A nanobody against a RelE-family toxin: reading the interface one replacement at a time

The target was a bacterial toxin component of the RelE family, from a toxin-antitoxin system; its sequence, possibly one domain of a longer protein, is MAIRSFLHPGLERFARTGDTSGIVAQHAPKLNQLLAQLSFSGGSSLHLKQVPGFHSVKLKFQTELYAVKVNASWRLIFRIENGEICDLDYVQYH
The binder was a nanobody of 115 residues, and the design it started from reads EVQLVESGGGLVQTGDSLRLSCAASGSSYRIYLMAWFRQAPGKQRELVARVTSGGRAKYADFAKVRFTISRDTAKQTVYLQMSSLRPEDTAVYYCAVSEIDDAYWGQGTQVTVSS

In silico complex, binder last:
Amino acid sequence: MAIRSFLHPGLERFARTGDTSGIVAQHAPKLNQLLAQLSFSGGSSLHLKQVPGFHSVKLKFQTELYAVKVNASWRLIFRIENGEICDLDYVQYH
Amino acid sequence: EVQLVESGGGLVQTGDSLRLSCAASGSSYRIYLMAWFRQAPGKQRELVARVTSGGRAKYADFAKVRFTISRDTAKQTVYLQMSSLRPEDTAVYYCAVSEIDDAYWGQGTQVTVSS
């Protein structure tokens, strides 16, 4: 798996076992799709540009932080390090 | 919005140590990155070090041996321990943090290292 680490325990459990108790259960099909797309990308920003809603989170100096949309109000947030997805988080954005 | 309060700068002599601190408050989301940058007069602002929410640090080459970044997640505070300071380390040091879509900067704290 090209996802090296998770910040969200419920998402990690879902990704490893399919247990939906730690996520919004209705997000499961979309989360499976996104997890597969992130894993398949190999951490390449060129390939990640194909994922809907992919964008860099801008620090006005440098950034290694990225996001993709789960839906209008939910995001996956992550870093890319050595071709791997790191510190994957799952958060509701208001 | 996030407010950043920096402290610990000052005038020191070559070879001295300083510890910079920066406390973040007012965040609505996880702070994913905390970092120190510096800017000497007439130069571009440059990364010194950054630390992730998972505790992974990355350093500029000039800082790898002499500086240590750390964070206290409970206090939402990032530190920069600087040792063996040299005159070329003289700069304004800025704290920066990243939330989801936003980055925030401190006002800067002056570090001056005399010969």

Both chains are numbered sequentially as shown, so the nanobody positions do not follow an antibody numbering scheme. The structures described here were computed, and every effect on binding is likewise a calculated estimate, not a laboratory measurement.

The site on the target combined strand residues (V57, L65, I77, R79, E81, D89, V91, Q92) with loop residues (L7, H8, L59 to Q62, E64, D87, Y93, H94). It therefore offered greasy and aromatic surface, charges of both signs and exposed loop backbone. In the starting design, CDR1 of the binder lay near target residues L7, D89 and H94, with Y29 hydrogen bonded to the backbone of H94, R30 in a salt bridge with D89, and Y32 hydrogen bonded to D89. In CDR2, R50 and R56 formed salt bridges with E64 and E81, though both also sat near the like charge of R79. CDR3 and the framework residues F37 and W105 covered L59, F61, V91 and Y93.

The first variant carried three replacements: S to A at position 53 in CDR2, and S to D at position 98 and A to G at position 103 in CDR3. S53 had made only slight contact with the target's L7, while S98 and A103 had both rested against L59. The variant was predicted to be a far stronger binder, and it became the best design so far. A53 now sat firmly against L7, and G103 only grazed K60 and F61. D98 touched L59, K60 and F61 and hydrogen bonded to the backbone of K60, F61 and Q62. Those polar contacts probably helped, but the three replacements were not separated.

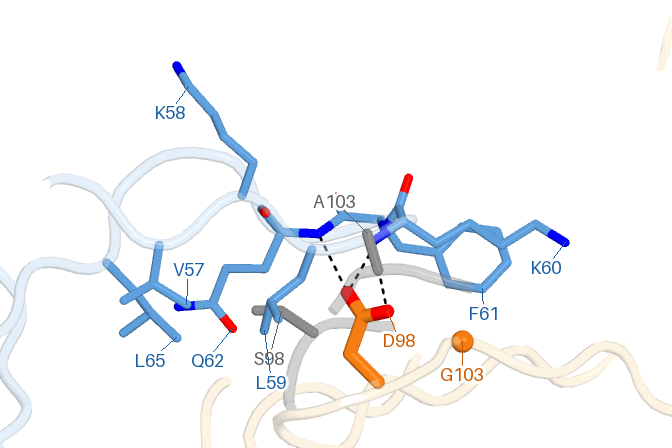
S to D at position 98 and A to G at position 103, with the old side chains gray, the new ones orange and target residues V57, K58, L59, K60, F61, Q62 and L65 blue. The close-ups each come from a single predicted structure, whose polar contacts are dashed; only those that persist from model to model count as bonds in the text.

The next variant changed Y to S at position 29 and L to T at position 33, both in CDR1, and Y to E at position 104 in CDR3. Y29 had touched H94 and hydrogen bonded to its backbone, L33 had lain against F61 and Q62, and Y104 had only skimmed F61. This variant was expected to be a weaker binder, so the best design so far was kept. S29 lost its target contacts, T33 gained a hydrogen bond to Q62 but left F61, and E104 still only skimmed F61. The smaller, more polar side chains at 29 and 33 probably gave up useful contact, though the shares of the loss are unknown.

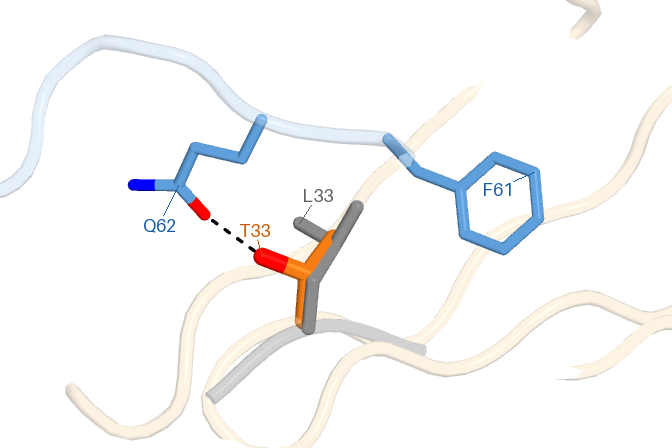
L to T at position 33, shown with target residues F61 and Q62.

Position 104 was then changed alone, Y to W. The tyrosine's only contact was its light one with F61. The modelled interface was about as good as before, and the best design so far stayed unchanged. W104 touched F61 just as lightly, while Y32 gained contact with L7. A bulkier aromatic ring at the edge of the interface apparently had little to add.

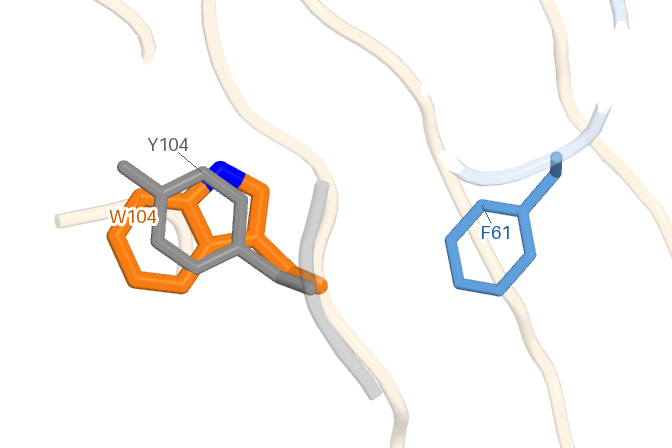
Y to W at position 104, shown with target residue F61.

Another variant combined Y to R at position 32, R to D at position 56 and Y to D at position 104. Y32 had rested against L65 and I77 and hydrogen bonded to D89; R56 had touched E81 and held it in a salt bridge; Y104 had grazed F61. The model rated this variant much less likely to bind, and it was dropped. R32 still covered L65 and I77 but hydrogen bonded to the backbone of D87 instead of to D89. D56 formed a salt bridge with R79 yet now faced the like charge of E81, a probable cost. D104 made slight contact with K60 and F61, and L33 lost its contact with F61.

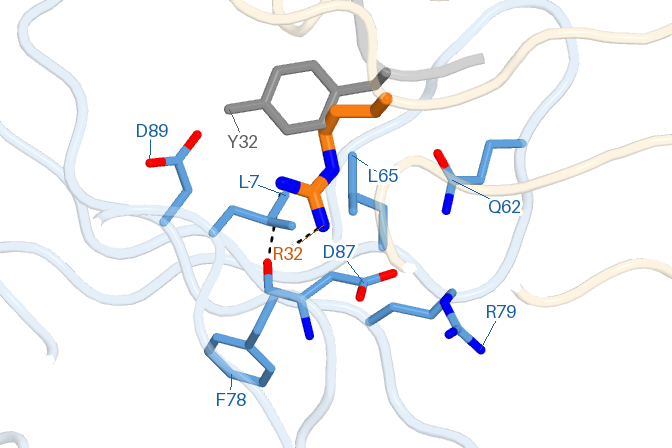
Y to R at position 32, shown with target residues L7, Q62, L65, F78, R79, D87 and D89.

Three more replacements came together: R to K at position 30, L to M at position 33 and R to G at position 56. R30 had touched L7 and D89 and formed a salt bridge with D89, L33 had covered F61 and Q62, and R56 had paired with E81. The modelled interface deteriorated sharply, and the best design so far was retained. K30 kept the salt bridge but not the wider contact, M33 met F61 and T63, and G56 touched nothing. R50 also came close to the like charge of R79. Glycine has no side chain with which to answer E81, which probably contributed.

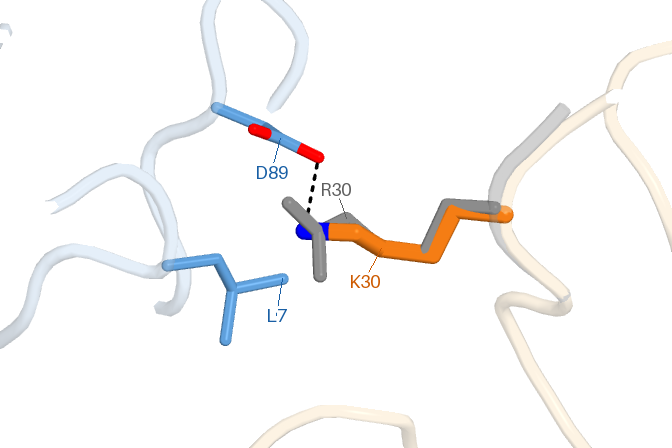
R to K at position 30, shown with target residues L7 and D89.

A single replacement, D to Y at position 98, tested the residue that touched L59, K60 and F61 and hydrogen bonded to the backbone of K60, F61 and Q62. The variant was predicted to bind far more weakly and was not carried forward. Y98 kept contact with L59 and F61, but all three hydrogen bonds were gone. The binder also shifted on the target, bringing R50 near R79 and taking L33 away from Q62. Because nothing else was changed, the loss belongs to this replacement; the bulkier, uncharged side chain was probably a poor substitute here.

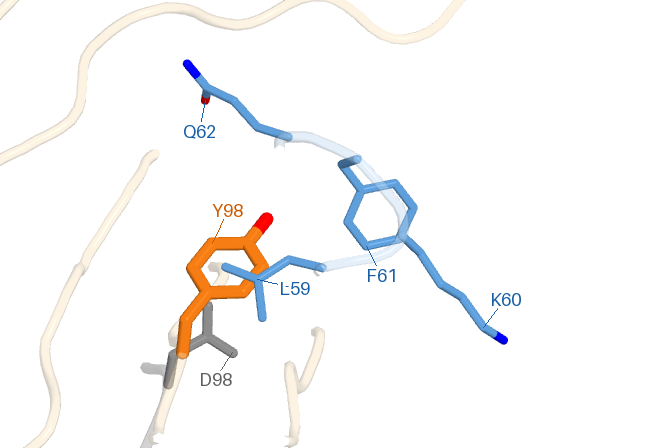
D to Y at position 98, shown with target residues L59, K60, F61 and Q62.

Position 98 changed again, now D to L, together with R to Y at position 30 and V to K at position 97. D98 had its hydrogen bonds to the loop backbone, R30 its salt bridge with D89, and V97 only a faint contact with F61. By the model, this variant was far less likely to bind, and the best design so far stood. The calculation gave no trustworthy placement of the variant, so its new contacts cannot be read. Leucine's side chain cannot replace aspartate's hydrogen bonds, which may be part of the reason.

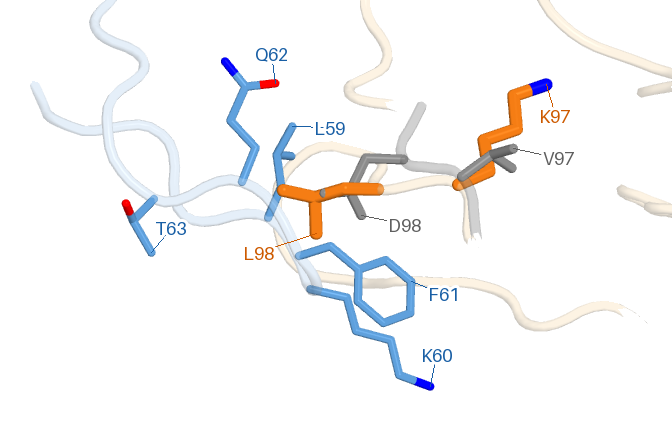
D to L at position 98 and V to K at position 97, laid onto the earlier design's pose, with target residues L59, K60, F61, Q62 and T63.

In CDR1, Y to R at position 29 was paired with I to L at position 31. Y29 had touched H94 and hydrogen bonded to its backbone; I31 had no steady contact with the target. The modelled interface improved, and this variant became the best design so far. R29 hydrogen bonded to the backbone of Q92 and to H94, while still lying against H94. L31 remained without contact, and Y32 exchanged I77 for L59. The longer, polar arginine probably suited this edge of the target, although position 31 changed at the same time.

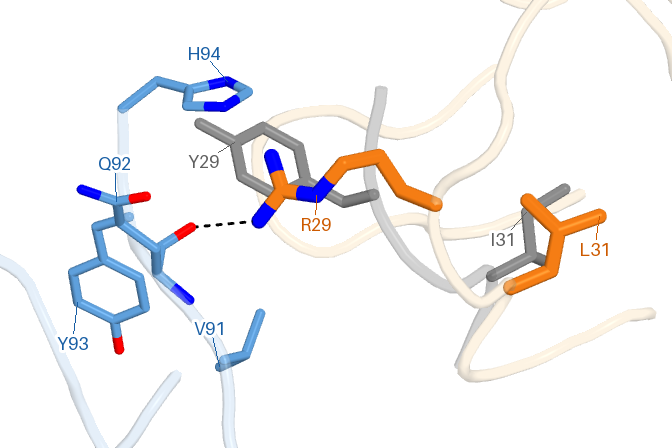
Y to R at position 29 and I to L at position 31, shown with target residues V91, Q92, Y93 and H94.

The following variant replaced R with S at position 29, R with L at position 30 and D with H at position 101. R29 had its contacts with Q92 and H94. R30 touched L7 and D89, hydrogen bonded to the backbone of L7 and formed a salt bridge with D89, and D101 hydrogen bonded to H94. The variant was expected to bind less strongly, so it was set aside. S29 touched nothing, L30 kept only L7, and H101 moved to Y93. Y32 regained I77 but lost contact with D89. An uncharged leucine cannot pair with D89, a likely part of the loss.

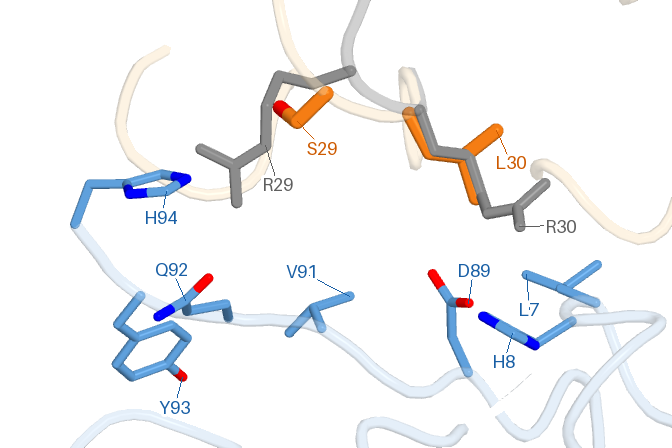
R to L at position 30 and R to S at position 29, shown with target residues L7, H8, D89, V91, Q92, Y93 and H94.

E to T at position 99 in CDR3 was tried alone. E99 had made only marginal contact with L59. The variant was predicted to be a stronger binder and became the best design so far. T99 touched L59 just as marginally; elsewhere Y32 regained I77, and D98 lost its contact with K60 but kept its hydrogen bonds. These small changes do not explain the gain.

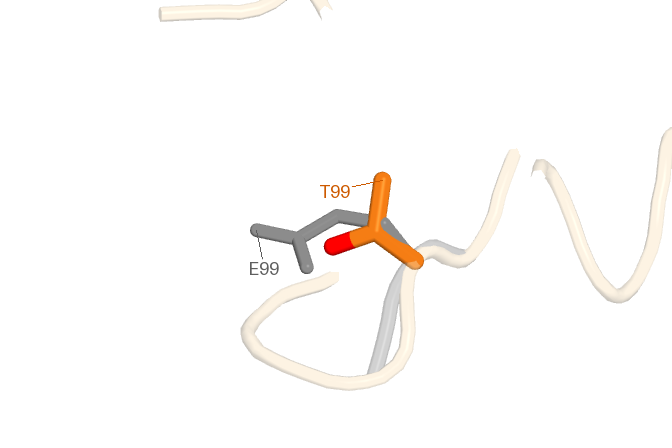
E to T at position 99, where no target residue lies close enough to be drawn.

Next came R to K at position 29, L to D at position 33 and R to Y at position 56. R29 had touched H94 and hydrogen bonded to the backbone of Q92, L33 had covered F61 and Q62, and R56 had touched R79 and E81, with a salt bridge to E81. A much weaker binder was predicted, and the best design so far remained in place. K29 only brushed Q92 and H94, D33 lost F61, and Y56 kept E81 without the salt bridge. Y32 also lost I77 and D89. A charged aspartate was probably a poor partner for the aromatic F61, but the three effects cannot be divided.

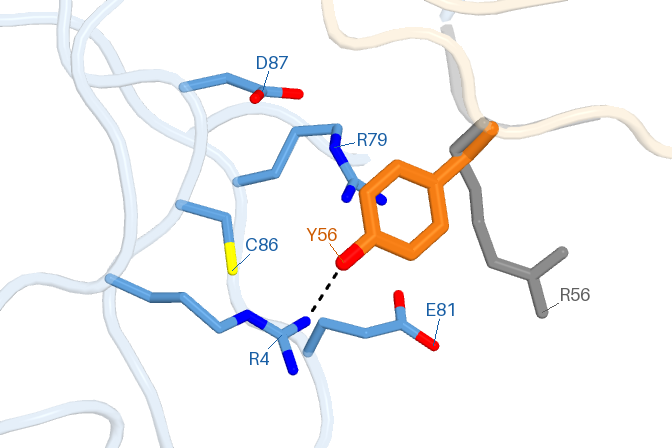
R to Y at position 56, shown with target residues R4, R79, E81, C86 and D87.

Another variant joined T to K at position 52 in CDR2 with G to I at position 103 in CDR3. T52 had rested against R79, and G103 had grazed K60 and F61. The modelled interface became far worse, and neither replacement was kept. No reliable placement emerged, so the new contacts remain unknown. A positive lysine where threonine had met the positive R79 may have been unfavorable.

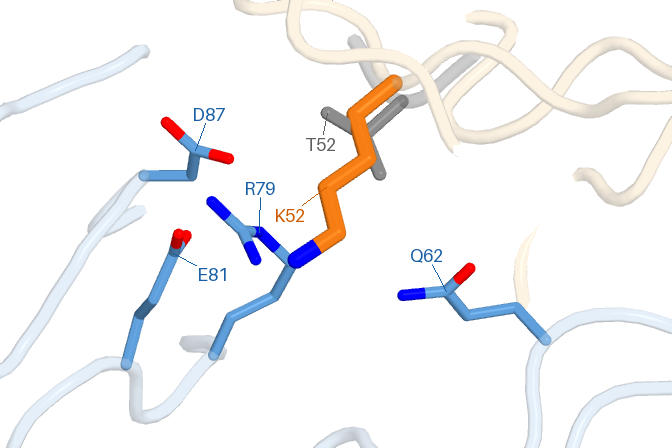
T to K at position 52, laid onto the earlier design's pose, with target residues Q62, R79, E81 and D87.

R to V at position 30, A to W at position 96 and D to L at position 98 were then combined. R30 had touched L7, hydrogen bonded to its backbone and paired with D89; A96 had lain against F61; D98 had touched L59 and F61 and hydrogen bonded to the backbone of K60, F61 and Q62. The model judged binding far less likely, leaving the best design so far unchanged. V30 only skimmed D89, W96 stayed on F61, and L98 made slight contact with K58 and L65. The binder shifted, R50 approached R79, L33 lost F61 and Q62, and Y32 lost L59. Two greasy side chains had replaced charged ones that held polar partners, a probable source of loss.

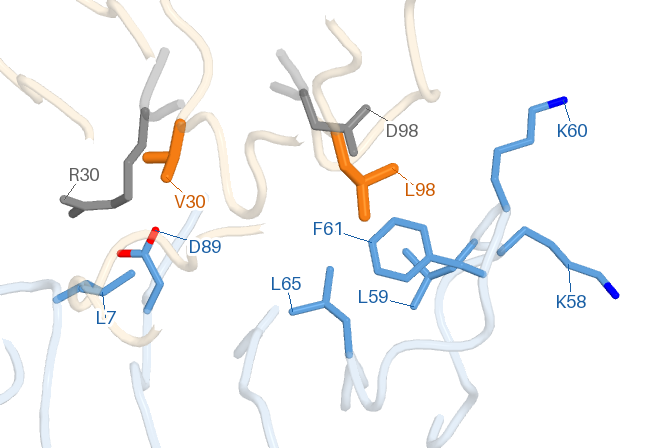
D to L at position 98 and R to V at position 30, shown with target residues L7, K58, L59, K60, F61, L65 and D89.

A further trio was Y to F at position 32, T to S at position 52 and R to F at position 56. Y32 had covered L59, I77 and D89, with a hydrogen bond to D89; T52 had rested on R79; R56 had touched R79 and E81 and paired with E81. This variant was predicted to be a far poorer binder and was discarded. F32 met L59, L65 and I77 but not D89, S52 hydrogen bonded to D87, and F56 touched R79 and D87. I100 lost I77. Phenylalanine cannot form a salt bridge with E81, which probably counted against the variant.

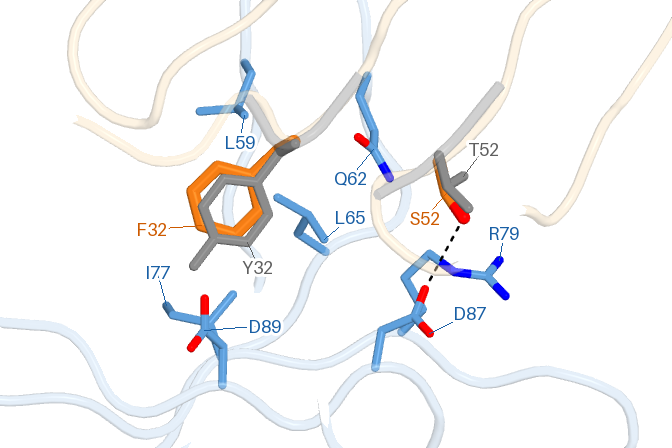
Y to F at position 32 and T to S at position 52, shown with target residues L59, Q62, L65, I77, R79, D87 and D89.

G to Y at position 54 in CDR2 was paired with V to L at position 97 in CDR3. G54 had made faint contact with L7 and D87, and V97 with F61. Despite the added bulk, the modelled interface deteriorated greatly, and the best design so far was kept. Y54 did gain contact with S5, L7 and D87, while L97 still only grazed F61. R56 now sat near the like charge of R4, a possible penalty, but the contacts do not fully account for so large a loss.

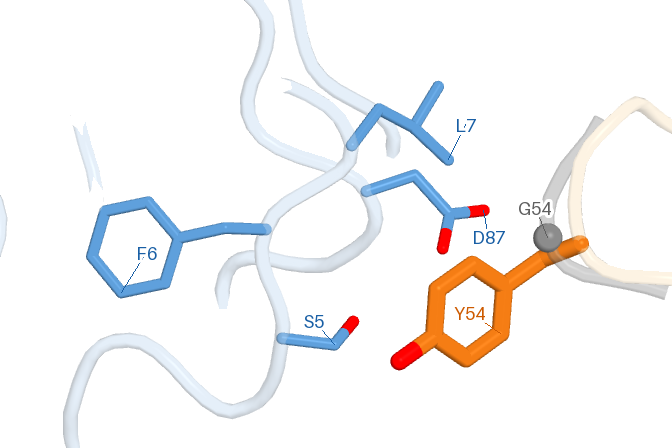
G to Y at position 54, shown with target residues S5, F6, L7 and D87.

Both CDR1 arginines were then replaced, R to S at positions 29 and 30, along with G to A at position 103. R29 had served Q92 and H94, R30 had served L7 and D89, and G103 had grazed K60 and F61. The variant was expected to be a much weaker binder and was not adopted. S29 made no steady contact, and S30 kept a hydrogen bond to D89 but no salt bridge. A103 pressed more closely on K60 and F61, Y32 gained L7, and the backbone of G54 hydrogen bonded to D87. These gains evidently did not compensate; losing two long, charged side chains is the likelier reason.

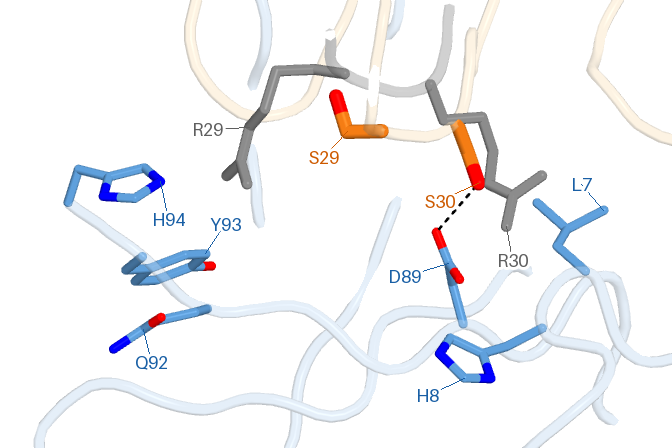
R to S at positions 30 and 29, shown with target residues L7, H8, D89, Q92, Y93 and H94.

One more variant changed R to S at position 30 and Y to F at position 32. R30 had again held L7 and D89, and Y32 had touched L59, I77 and D89 while hydrogen bonding to D89. By the model, binding became far less likely, and the best design so far was unchanged. S30 hydrogen bonded to D89, the backbone of G54 did the same to D87, and F32 touched L7, L59, L65, I77 and D89. Even with this wider aromatic contact, the arginine's salt bridge and the tyrosine's hydrogen bond were gone, which probably mattered.

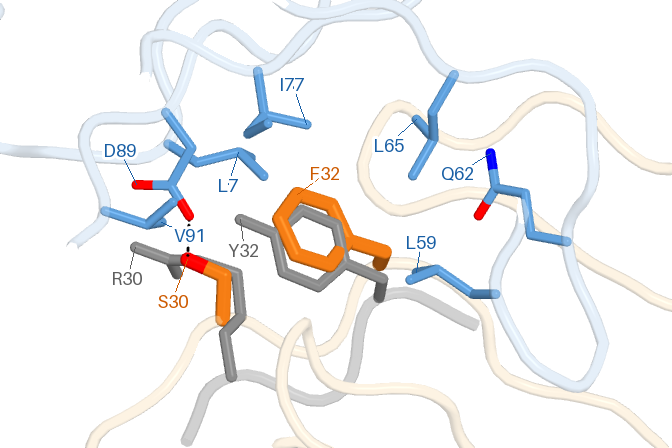
Y to F at position 32 and R to S at position 30, shown with target residues L7, L59, Q62, L65, I77, D89 and V91.

The overall best was therefore the variant with T at position 99. It differed from the start by R29, L31, A53, D98, T99 and G103, was predicted to bind far more strongly than the starting design, and reads EVQLVESGGGLVQTGDSLRLSCAASGSSRRLYLMAWFRQAPGKQRELVARVTAGGRAKYADFAKVRFTISRDTAKQTVYLQMSSLRPEDTAVYYCAVDTIDDGYWGQGTQVTVSS

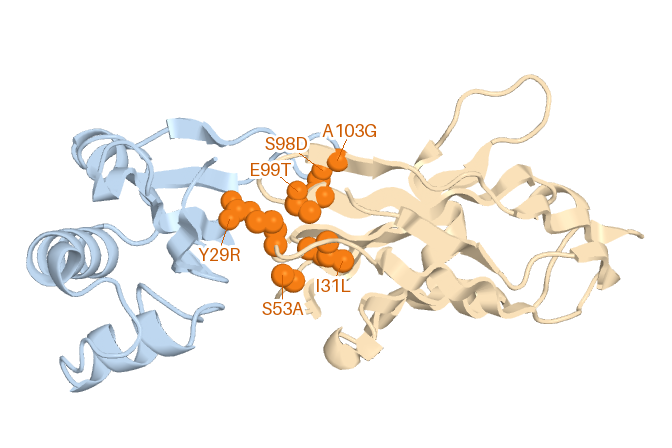
The whole complex of the best design, with the target pale blue, the binder pale orange and the side chains that differ from the start as orange spheres.

What this target wants, as far as the predictions go, is a binder that matches its mixed surface piece by piece. The clearest position is 98, where a short, negatively charged aspartate reached the backbone of K60, F61 and Q62; tyrosine alone cost a great deal, and leucine appeared only in losing combinations. In CDR1, the predictions favor arginine at 29, for Q92 and H94, and at 30, for L7 and D89. Lysine and serine at either position, and tyrosine, leucine or valine at 30, occurred only in weaker variants, always with other changes. Position 32 seems to call for an aromatic ring that can also hydrogen bond to D89, and 33 for a greasy leucine against F61, again with no replacement tested alone.

In CDR2, arginine at 56 suits E81; aspartate, glycine, tyrosine and phenylalanine all came with large predicted losses, but in company. Small residues are favored at 52, 53, 54 and 103, with the same caution. Threonine at 99 helped by itself for reasons the contacts do not show, while 104 tolerated tryptophan and seems to matter little. The predictions advise against giving up the polar partners of D89, E81 and the K60 to Q62 backbone for greasy bulk, against setting like charges beside R79 or E81, and against assuming that more contact means better binding.